Designing a minibinder against the cyanophage Pam3 baseplate plug gp18

The target is a protein containing the gp18 baseplate plug domain of cyanophage Pam3, and the sequence used may cover just one domain. The site spans its N-terminal segment, neighboring strands and loops, and its C-terminal tail.

Target sequence: MSLFELPMSDEPSQEFTCEIGGTNYLFRIQLNVRGDLWTMDVSTADDEPILQGVALTLGVDLLSNERFTYGLLFLVDYTGQNADPTADNLADYGLIWSDELDG

Starting binder, 78 residues: MRELVRVDMMVQDKDGKKYPAVAIYDVETKQIVSPAAILSNVPIDPEMEKQIQARMKEVQKEIDEGKIEARPLPKFLN

Co-folded model of the target and the binder:
Amino acid sequence: MSLFELPMSDEPSQEFTCEIGGTNYLFRIQLNVRGDLWTMDVSTADDEPILQGVALTLGVDLLSNERFTYGLLFLVDYTGQNADPTADNLADYGLIWSDELDG
Amino acid sequence: MRELVRVDMMVQDKDGKKYPAVAIYDVETKQIVSPAAILSNVPIDPEMEKQIQARMKEVQKEIDEGKIEARPLPKFLN
């Protein structure tokens, strides 16, 4: 099992690509000002949607979907406060991919 | 430089049903940075919480004894 951090910033609207399991995926992260929460969309490199509107919350696999059965994606709070991110503090958080491969 | 460890466990609810769970632990700060996620999204009851806390104490002991190696996280590029 290996842990890898995704290149998330603290920008209120951001996107990046990341290779997971040998395939590139597009991640979009946005602050939802109405709900004071952050959401994530995941699509293929050709911009076909896979997951939309996933809330960035602690304590869940963010990619609980049949396509990503070879690993888990977690939000981590580097301050250890056990709280979901708000508008002003995403810089204290990271996205961590944990593959299921031994290695 | 961050050193994180994935902690796997099986927890049992009050009715005896077992669930896999995963937490992320920061070895340097000695903090849980991702609380235990029950992979089937069921609510954590007090019996499950007790088991999670016991597992986290066991993991810290294994880290102190050098049985678990932590390394800096690589970052993915866009």
């Amino acid at each position: 099992m290996s842990l890898f951090e995704l290149p998330m910033s603290d920008e209120p609207s951001q996107e990046f690509t990341c290779e997971i399991g040998g395939t590139n995926y597009l991640f979009r992260i946005q602050l939802n000002v109405r709900g004071d929460l952050w959401t994530m969309d995941v699509s293929t490199a050709d911009d076909e949607p896979i997951l939309q509107g996933v809330a960035l919350t602690l304590g869940v696999d963010l990619l609980s979907n049949e396509r990503f059965t070879y690993g888990l994606l977690f939000l981590v709070d580097y301050t250890g406060q056990n709280a979901d991110p708000t508008a002003d503090n995403l810089a204290d958080y990271g996205l961590i991919w944990s593959d299921e491969l031994d290695g | 430089m961050r050193e994180l460890v994935r902690v796997d466990m099986m927890v049992q609810d009050k009715d005896g049903k077992k669930y896999p769970a995963v937490a992320i632990y920061d070895v340097e700060t000695k903090q849980i940075v991702s609380p235990a996620a029950i992979l089937s999204n069921v609510p954590i009851d007090p019996e499950m919480e007790k088991q999670i806390q016991a597992r986290m104490k066991e993991v810290q002991k294994e880290i102190d004894e050098g049985k678990i190696e932590a390394r800096p996280l690589p970052k993915f590029l866009n």

All structures here are modelled, and the effect of each change on binding is computed rather than measured. Each step makes swaps in the working design, the best binder so far, and is compared with it.

Step 1 swaps proline 35 to methionine and phenylalanine 76 to histidine, and predicted binding is much weaker. Both are loop positions: the proline rests against target Leu58, Gly59 and Asn82, and the phenylalanine's backbone hydrogen-bonds to target Glu5. The variant cannot be placed reliably, so its contacts are unknown.

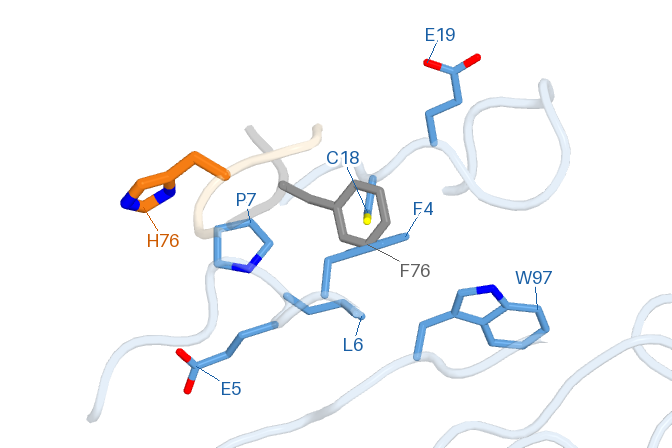
Phenylalanine 76 to histidine near target Phe4, Glu5 and Leu6, with the old side chain gray, the new one orange and target residues blue. Throughout, dashed lines are the polar contacts of just the one model drawn; a bond that most other predictions lack is treated as absent in the text.

Step 2, glutamine 31 to methionine with phenylalanine 76 to leucine, gives a better predicted binder. In the third strand, Met31 trades a hydrogen bond to the target's Thr79 backbone for packing against Thr79 and Gly80. Leu76 keeps the backbone bond and nestles among target Phe4, Leu6, Cys18 and Trp97. Either nonpolar contact could help, and both swaps enter the working design.

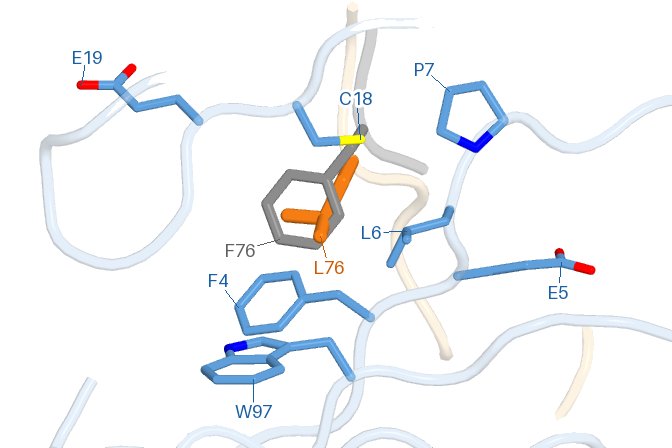
Phenylalanine 76 to leucine beside target Phe4, Leu6, Cys18 and Trp97.

Step 3 changes arginine 2 to methionine and arginine 6 to glutamate, and scores far below the working design. Arg2 lies against target Tyr78. Arg6, in the first strand, touches target Met1 and Leu3, hydrogen-bonds to Ser98 and forms a salt bridge with Glu100. No dependable pose emerges, but glutamate would probably repel that acidic tail.

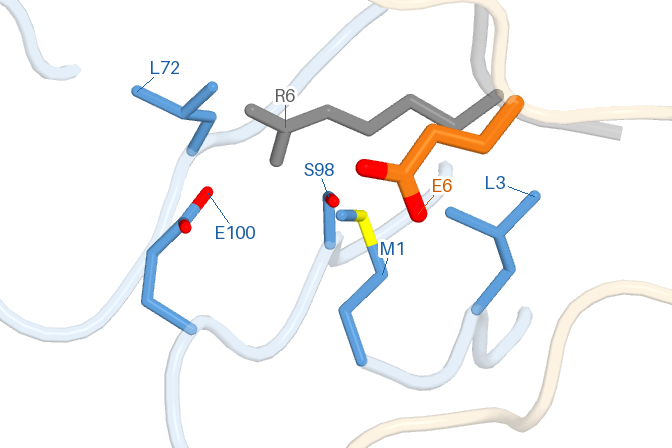
Arginine 6 to glutamate, overlaid on the earlier pose near target Ser98 and Glu100.

With proline 35 to tyrosine and leucine 73 to lysine in step 4, predicted binding is far weaker and the placement uncertain. Tyrosine may be too bulky for the proline's spot by target Gly59, while lysine brings a charge to a loop position that touches target Leu3, Phe4 and Glu5.

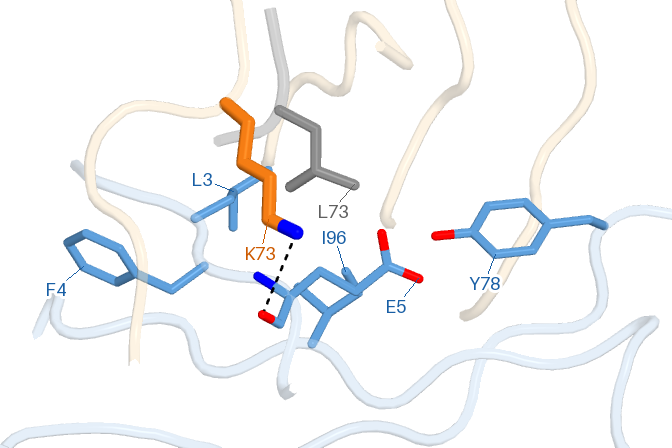
Leucine 73 to lysine near target Leu3, Phe4 and Glu5.

Step 5 makes leucine 73 to threonine and asparagine 78 to glutamine, and predicted binding is much stronger. The smaller Thr73 still meets target Leu3 and Phe4 but leaves Glu5. Gln78, at the binder's end, keeps target Pro7 and also reaches Phe16, though Leu76 loses target Trp97. The added reach may help, but neither swap is isolated. Both carry forward.

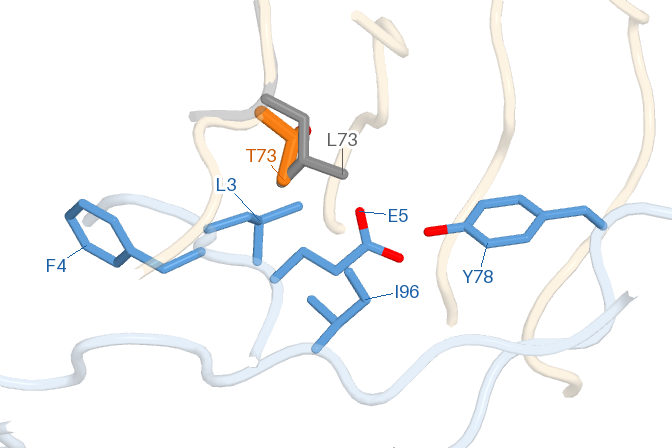
Leucine 73 to threonine beside target Leu3, Phe4 and Glu5.

In step 6, valine 33 to threonine and alanine 37 to serine yield a far poorer predicted binder. Thr33 preserves the third strand's backbone pairing with target Asp77, but of valine's packing against Val76, Asp77 and Tyr78, only Val76 remains. In the loop, Ser37 hydrogen-bonds to the target's Gly59 backbone and loses Val60. Hydroxyl groups seem ill suited to this largely nonpolar surface.

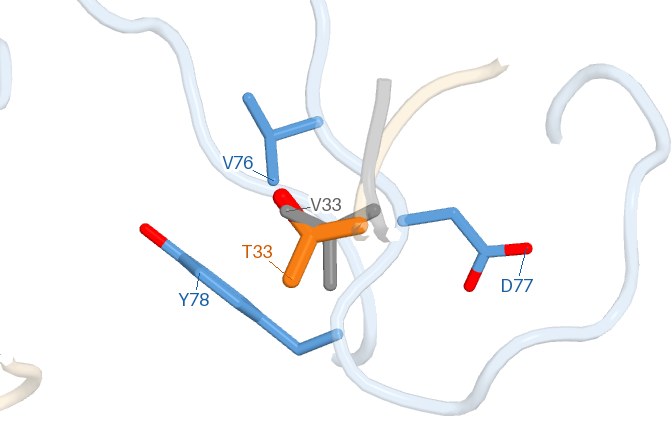
Valine 33 to threonine beside target Val76, Asp77 and Tyr78.

Step 7, arginine 6 to leucine with glutamine 78 to asparagine, scores far below the working design and has no reliable pose. Leucine cannot make arginine's bonds to target Ser98 and Glu100, and the shorter asparagine did not reach target Phe16 earlier.

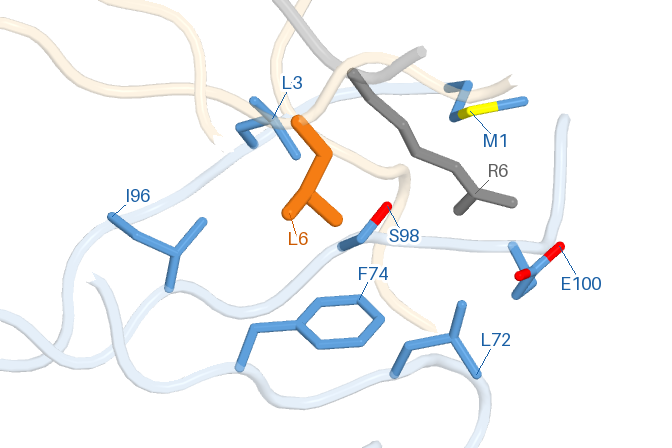
Arginine 6 to leucine, overlaid on the earlier pose near target Leu3, Ser98 and Glu100.

Step 8 swaps isoleucine 32 to tyrosine and isoleucine 63 to valine, and predicted binding is stronger. Position 32, in the third strand, only grazes target Gly80 before and after, and position 63, in the helix, makes no lasting target contact. Binder Arg71 gains a hydrogen bond to the target's Met1 backbone, but the swapped residues' own contacts do not explain the gain. Both swaps are kept.

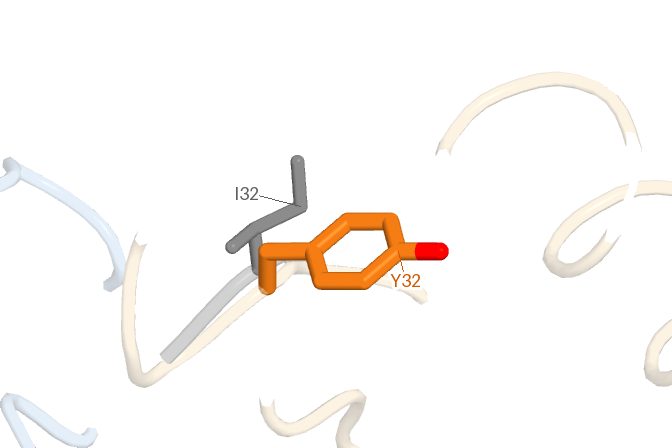
Isoleucine 32 to tyrosine, with no target residue near enough to draw.

Alanine 37 to isoleucine and leucine 39 to methionine, in step 9, make a much poorer predicted binder. Ile37 adds target Asp61 to alanine's contacts with Gly59, Val60 and Phe74, and Met39 stays on target Leu72. Elsewhere, binder Leu4 leaves target Ile96, and Arg6 and Asp8 lose contacts with the target's tail. Added bulk may shift the binder's seating.

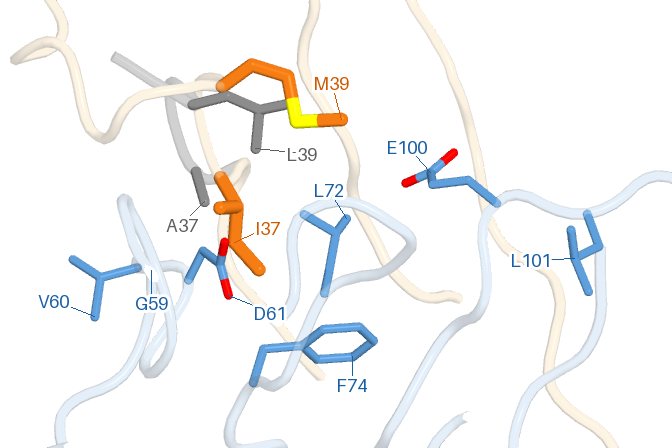
Alanine 37 to isoleucine and leucine 39 to methionine near target Val60, Leu72 and Phe74.

Step 10 pairs alanine 37 to glutamine with leucine 76 to phenylalanine, and predicted binding is much weaker. The model finds no convincing placement. Glutamine may crowd target Val60 and Phe74, and phenylalanine undoes half of step 2.

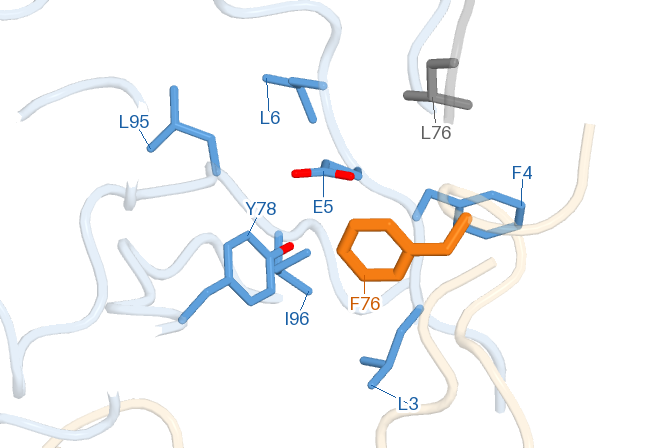
Leucine 76 to phenylalanine, overlaid on the earlier pose near target Phe4, Glu5 and Leu6.

In step 11, leucine 4 to phenylalanine and arginine 6 to glutamine score far below the working design, leaving the pose unresolved. In the first strand, Leu4 sits against target Ile96, while Arg6 now bonds to target Ser98 and the backbone of Glu100 and Leu101. Neutral, shorter glutamine probably cannot sustain that network.

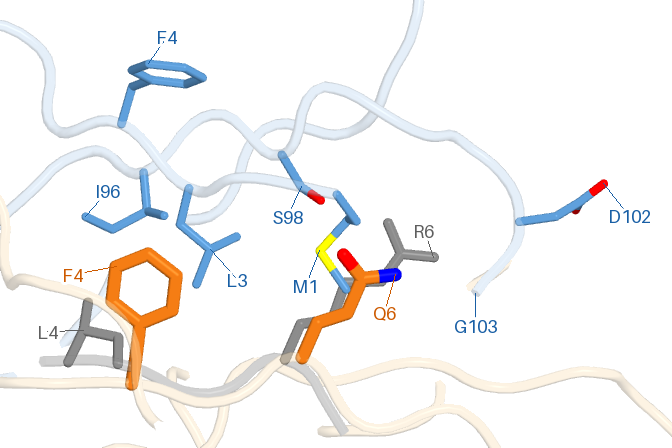
Leucine 4 to phenylalanine and arginine 6 to glutamine, overlaid on the earlier pose near target Leu3, Ile96 and Ser98.

Step 12, arginine 2 to glutamate with proline 35 to serine, is a far poorer predicted binder with no trustworthy pose. The first swap reverses the charge beside target Tyr78 on an acidic protein. The second removes a ring that may stiffen the loop against target Leu58 and Asn82.

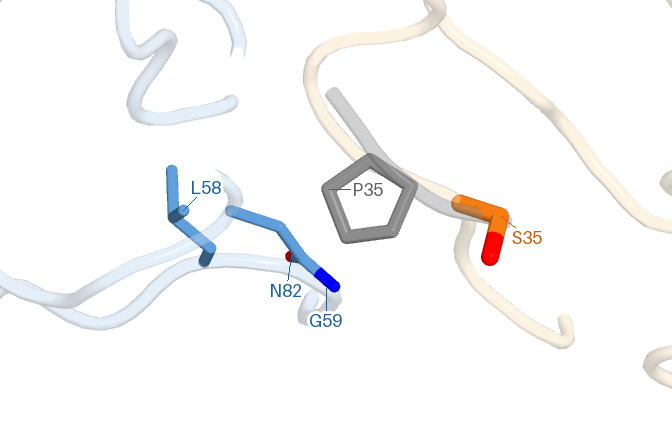
Proline 35 to serine, overlaid on the earlier pose near target Leu58, Gly59 and Asn82.

Predicted binding after proline 35 to alanine and arginine 71 to tyrosine, step 13, is weaker. Ala35 merely brushes target Gly59 and loses Leu58 and Asn82. In the C-terminal loop, Tyr71 gives up the bond to target Met1 with nothing in its place. Either loss could account for the drop.

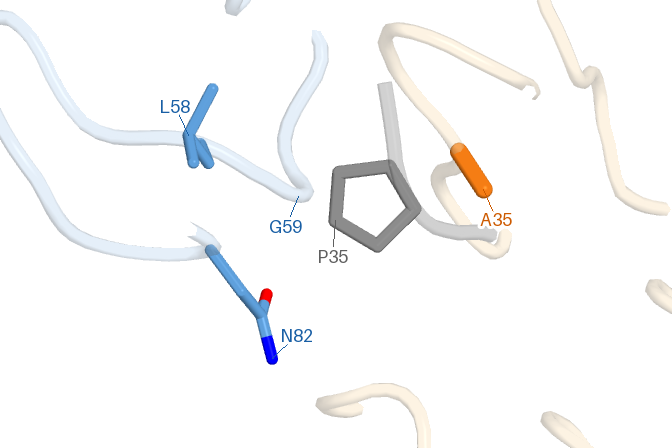
Proline 35 to alanine beside target Leu58, Gly59 and Asn82.

Step 14 swaps arginine 71 to alanine and leucine 76 to phenylalanine, and scores below the working design. The bond to target Met1 goes again. Phe76 keeps leucine's contacts and adds target Trp97, so leucine is not alone in reaching this hydrophobic patch. The drop is milder than in step 10, hinting that Gln37 did much of the damage there.

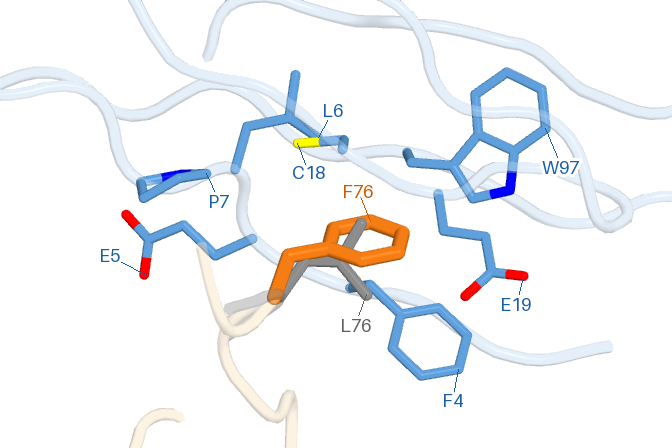
Leucine 76 to phenylalanine beside target Phe4, Leu6, Cys18 and Trp97.

Step 15 changes arginine 2 to glutamine and lysine 75 to arginine, and predicted binding is far weaker. Gln2 still touches target Tyr78. Where the loop's lysine lay against target Glu5 and Pro7, Arg75 keeps Pro7, forms a salt bridge with Glu5 and bonds to the Met8 backbone. These gains may be outweighed by the lost charge at position 2, or by Arg6 and Asp8 losing contacts with the target's tail.

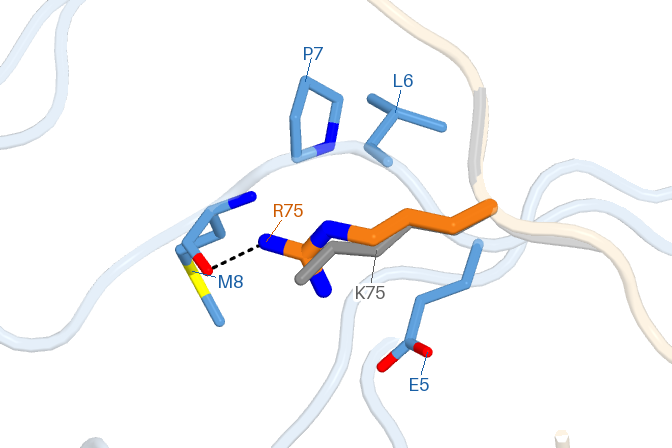
Lysine 75 to arginine beside target Glu5, Pro7 and Met8.

In step 16, arginine 2 to lysine and aspartate 8 to glycine give a much poorer predicted binder that cannot be placed with confidence. Lysine keeps the charge but lacks arginine's flat end group near target Tyr78. Glycine removes the side chain beside target Gly103 and may loosen the first strand.

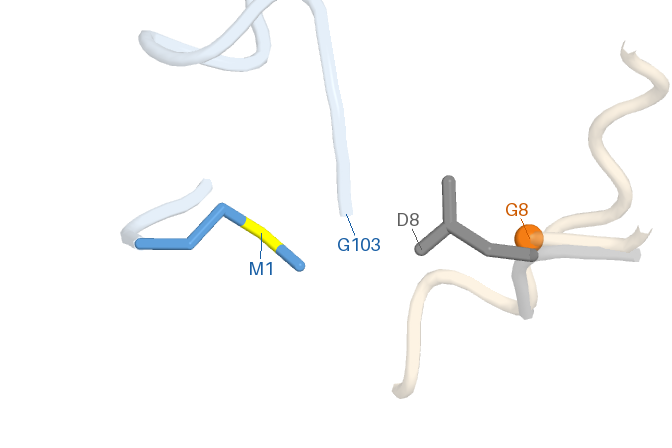
Aspartate 8 to glycine, overlaid on the earlier pose near target Met1 and Gly103.

Step 17, arginine 6 to leucine with methionine 31 to phenylalanine, scores far below the working design and gives no reliable pose. As in step 7, leucine cannot bond to the target's tail. That shared swap leaves it unclear whether a ring suits target Thr79 and Gly80.

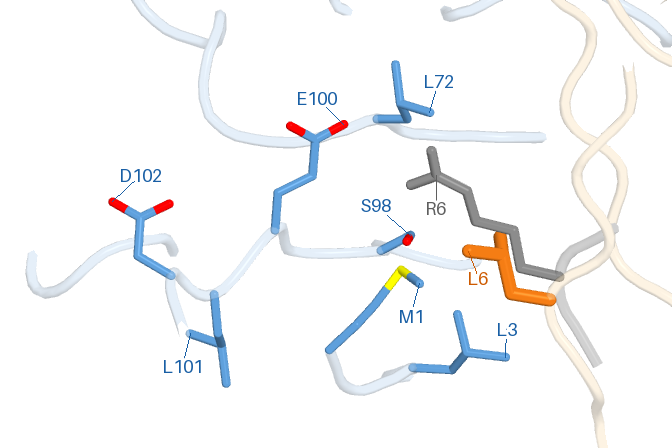
Arginine 6 to leucine near target Ser98, Glu100 and Leu101.

With valine 5 to isoleucine and valine 33 to phenylalanine in step 18, predicted binding is much weaker. Position 5, in the first strand, only skims target Leu3 either way. Phe33 keeps valine's packing partners and reaches target Gly80, but the backbone pairing with Asp77 is lost, as is binder Ile24's contact with target Ile96. The ring probably pries the strands apart.

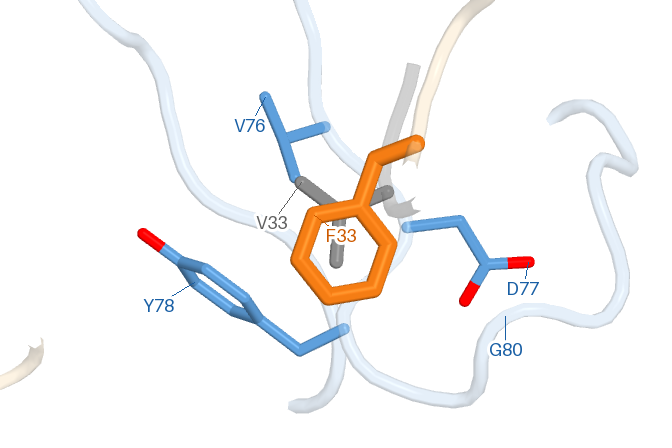
Valine 33 to phenylalanine beside target Val76, Asp77, Tyr78 and Gly80.

Step 19 makes proline 35 to isoleucine and alanine 36 to asparagine, a far poorer predicted binder. Asn36 meets target Gly59, Val60 and Phe74 where alanine hardly reached Gly59. Ile35, however, loses target Leu58 and Asn82, as Ala35 did, suggesting that the fit depends on proline's shape.

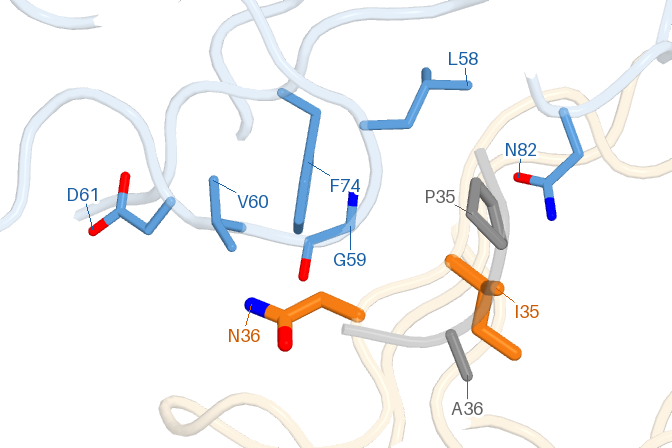
Proline 35 to isoleucine and alanine 36 to asparagine near target Leu58, Gly59, Val60 and Phe74.

The best design overall is the one from step 8. It carries Met31, Tyr32, Val63, Thr73, Leu76 and Gln78, has a confidently modelled interface, and is a far better predicted binder than the start.

Final sequence: MRELVRVDMMVQDKDGKKYPAVAIYDVETKMYVSPAAILSNVPIDPEMEKQIQARMKEVQKEVDEGKIEARPTPKLLQ

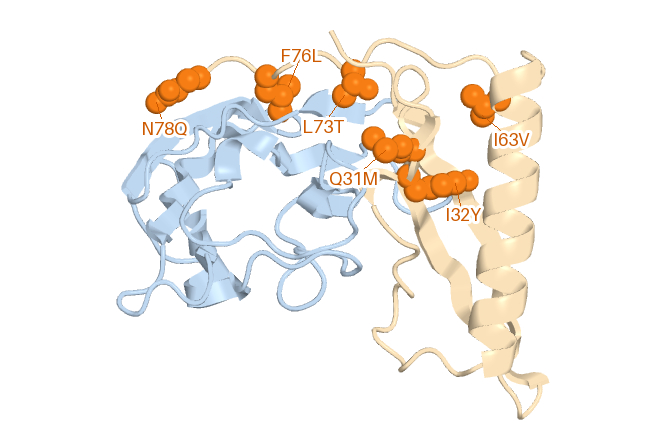
The final complex, with the target pale blue, the binder pale orange and side chains that differ from the start as orange spheres.

Because the swaps come in pairs, any single position's role is an inference. The predictions favor a binder that pairs its backbone with the target in two places: through Val33 with target Asp77, and through Pro74 and Leu76 with target Glu5. Around these they favor compact nonpolar side chains, with Val33 on target Val76 and Tyr78, Pro35 on Leu58 and Asn82, Ala37 on Val60 and Phe74, and Leu76 among Phe4, Leu6 and Cys18. Binder Leu4, Val22, Ile24 and Leu39 cover the target's Leu72, Phe74 and Ile96.

At the edges, the predictions favor Arg6 bonding to the target's acidic tail, Arg2 beside target Tyr78 and Arg71 at target Met1, along with Met31 by target Thr79, a small Thr73 by Leu3 and Gln78 reaching Phe16. They disfavor replacing those arginines or Pro35, and adding bulk or polarity at binder positions 33 and 37. New local contacts tend not to pay when the backbone pairing or the hold on the target's tail is lost with them.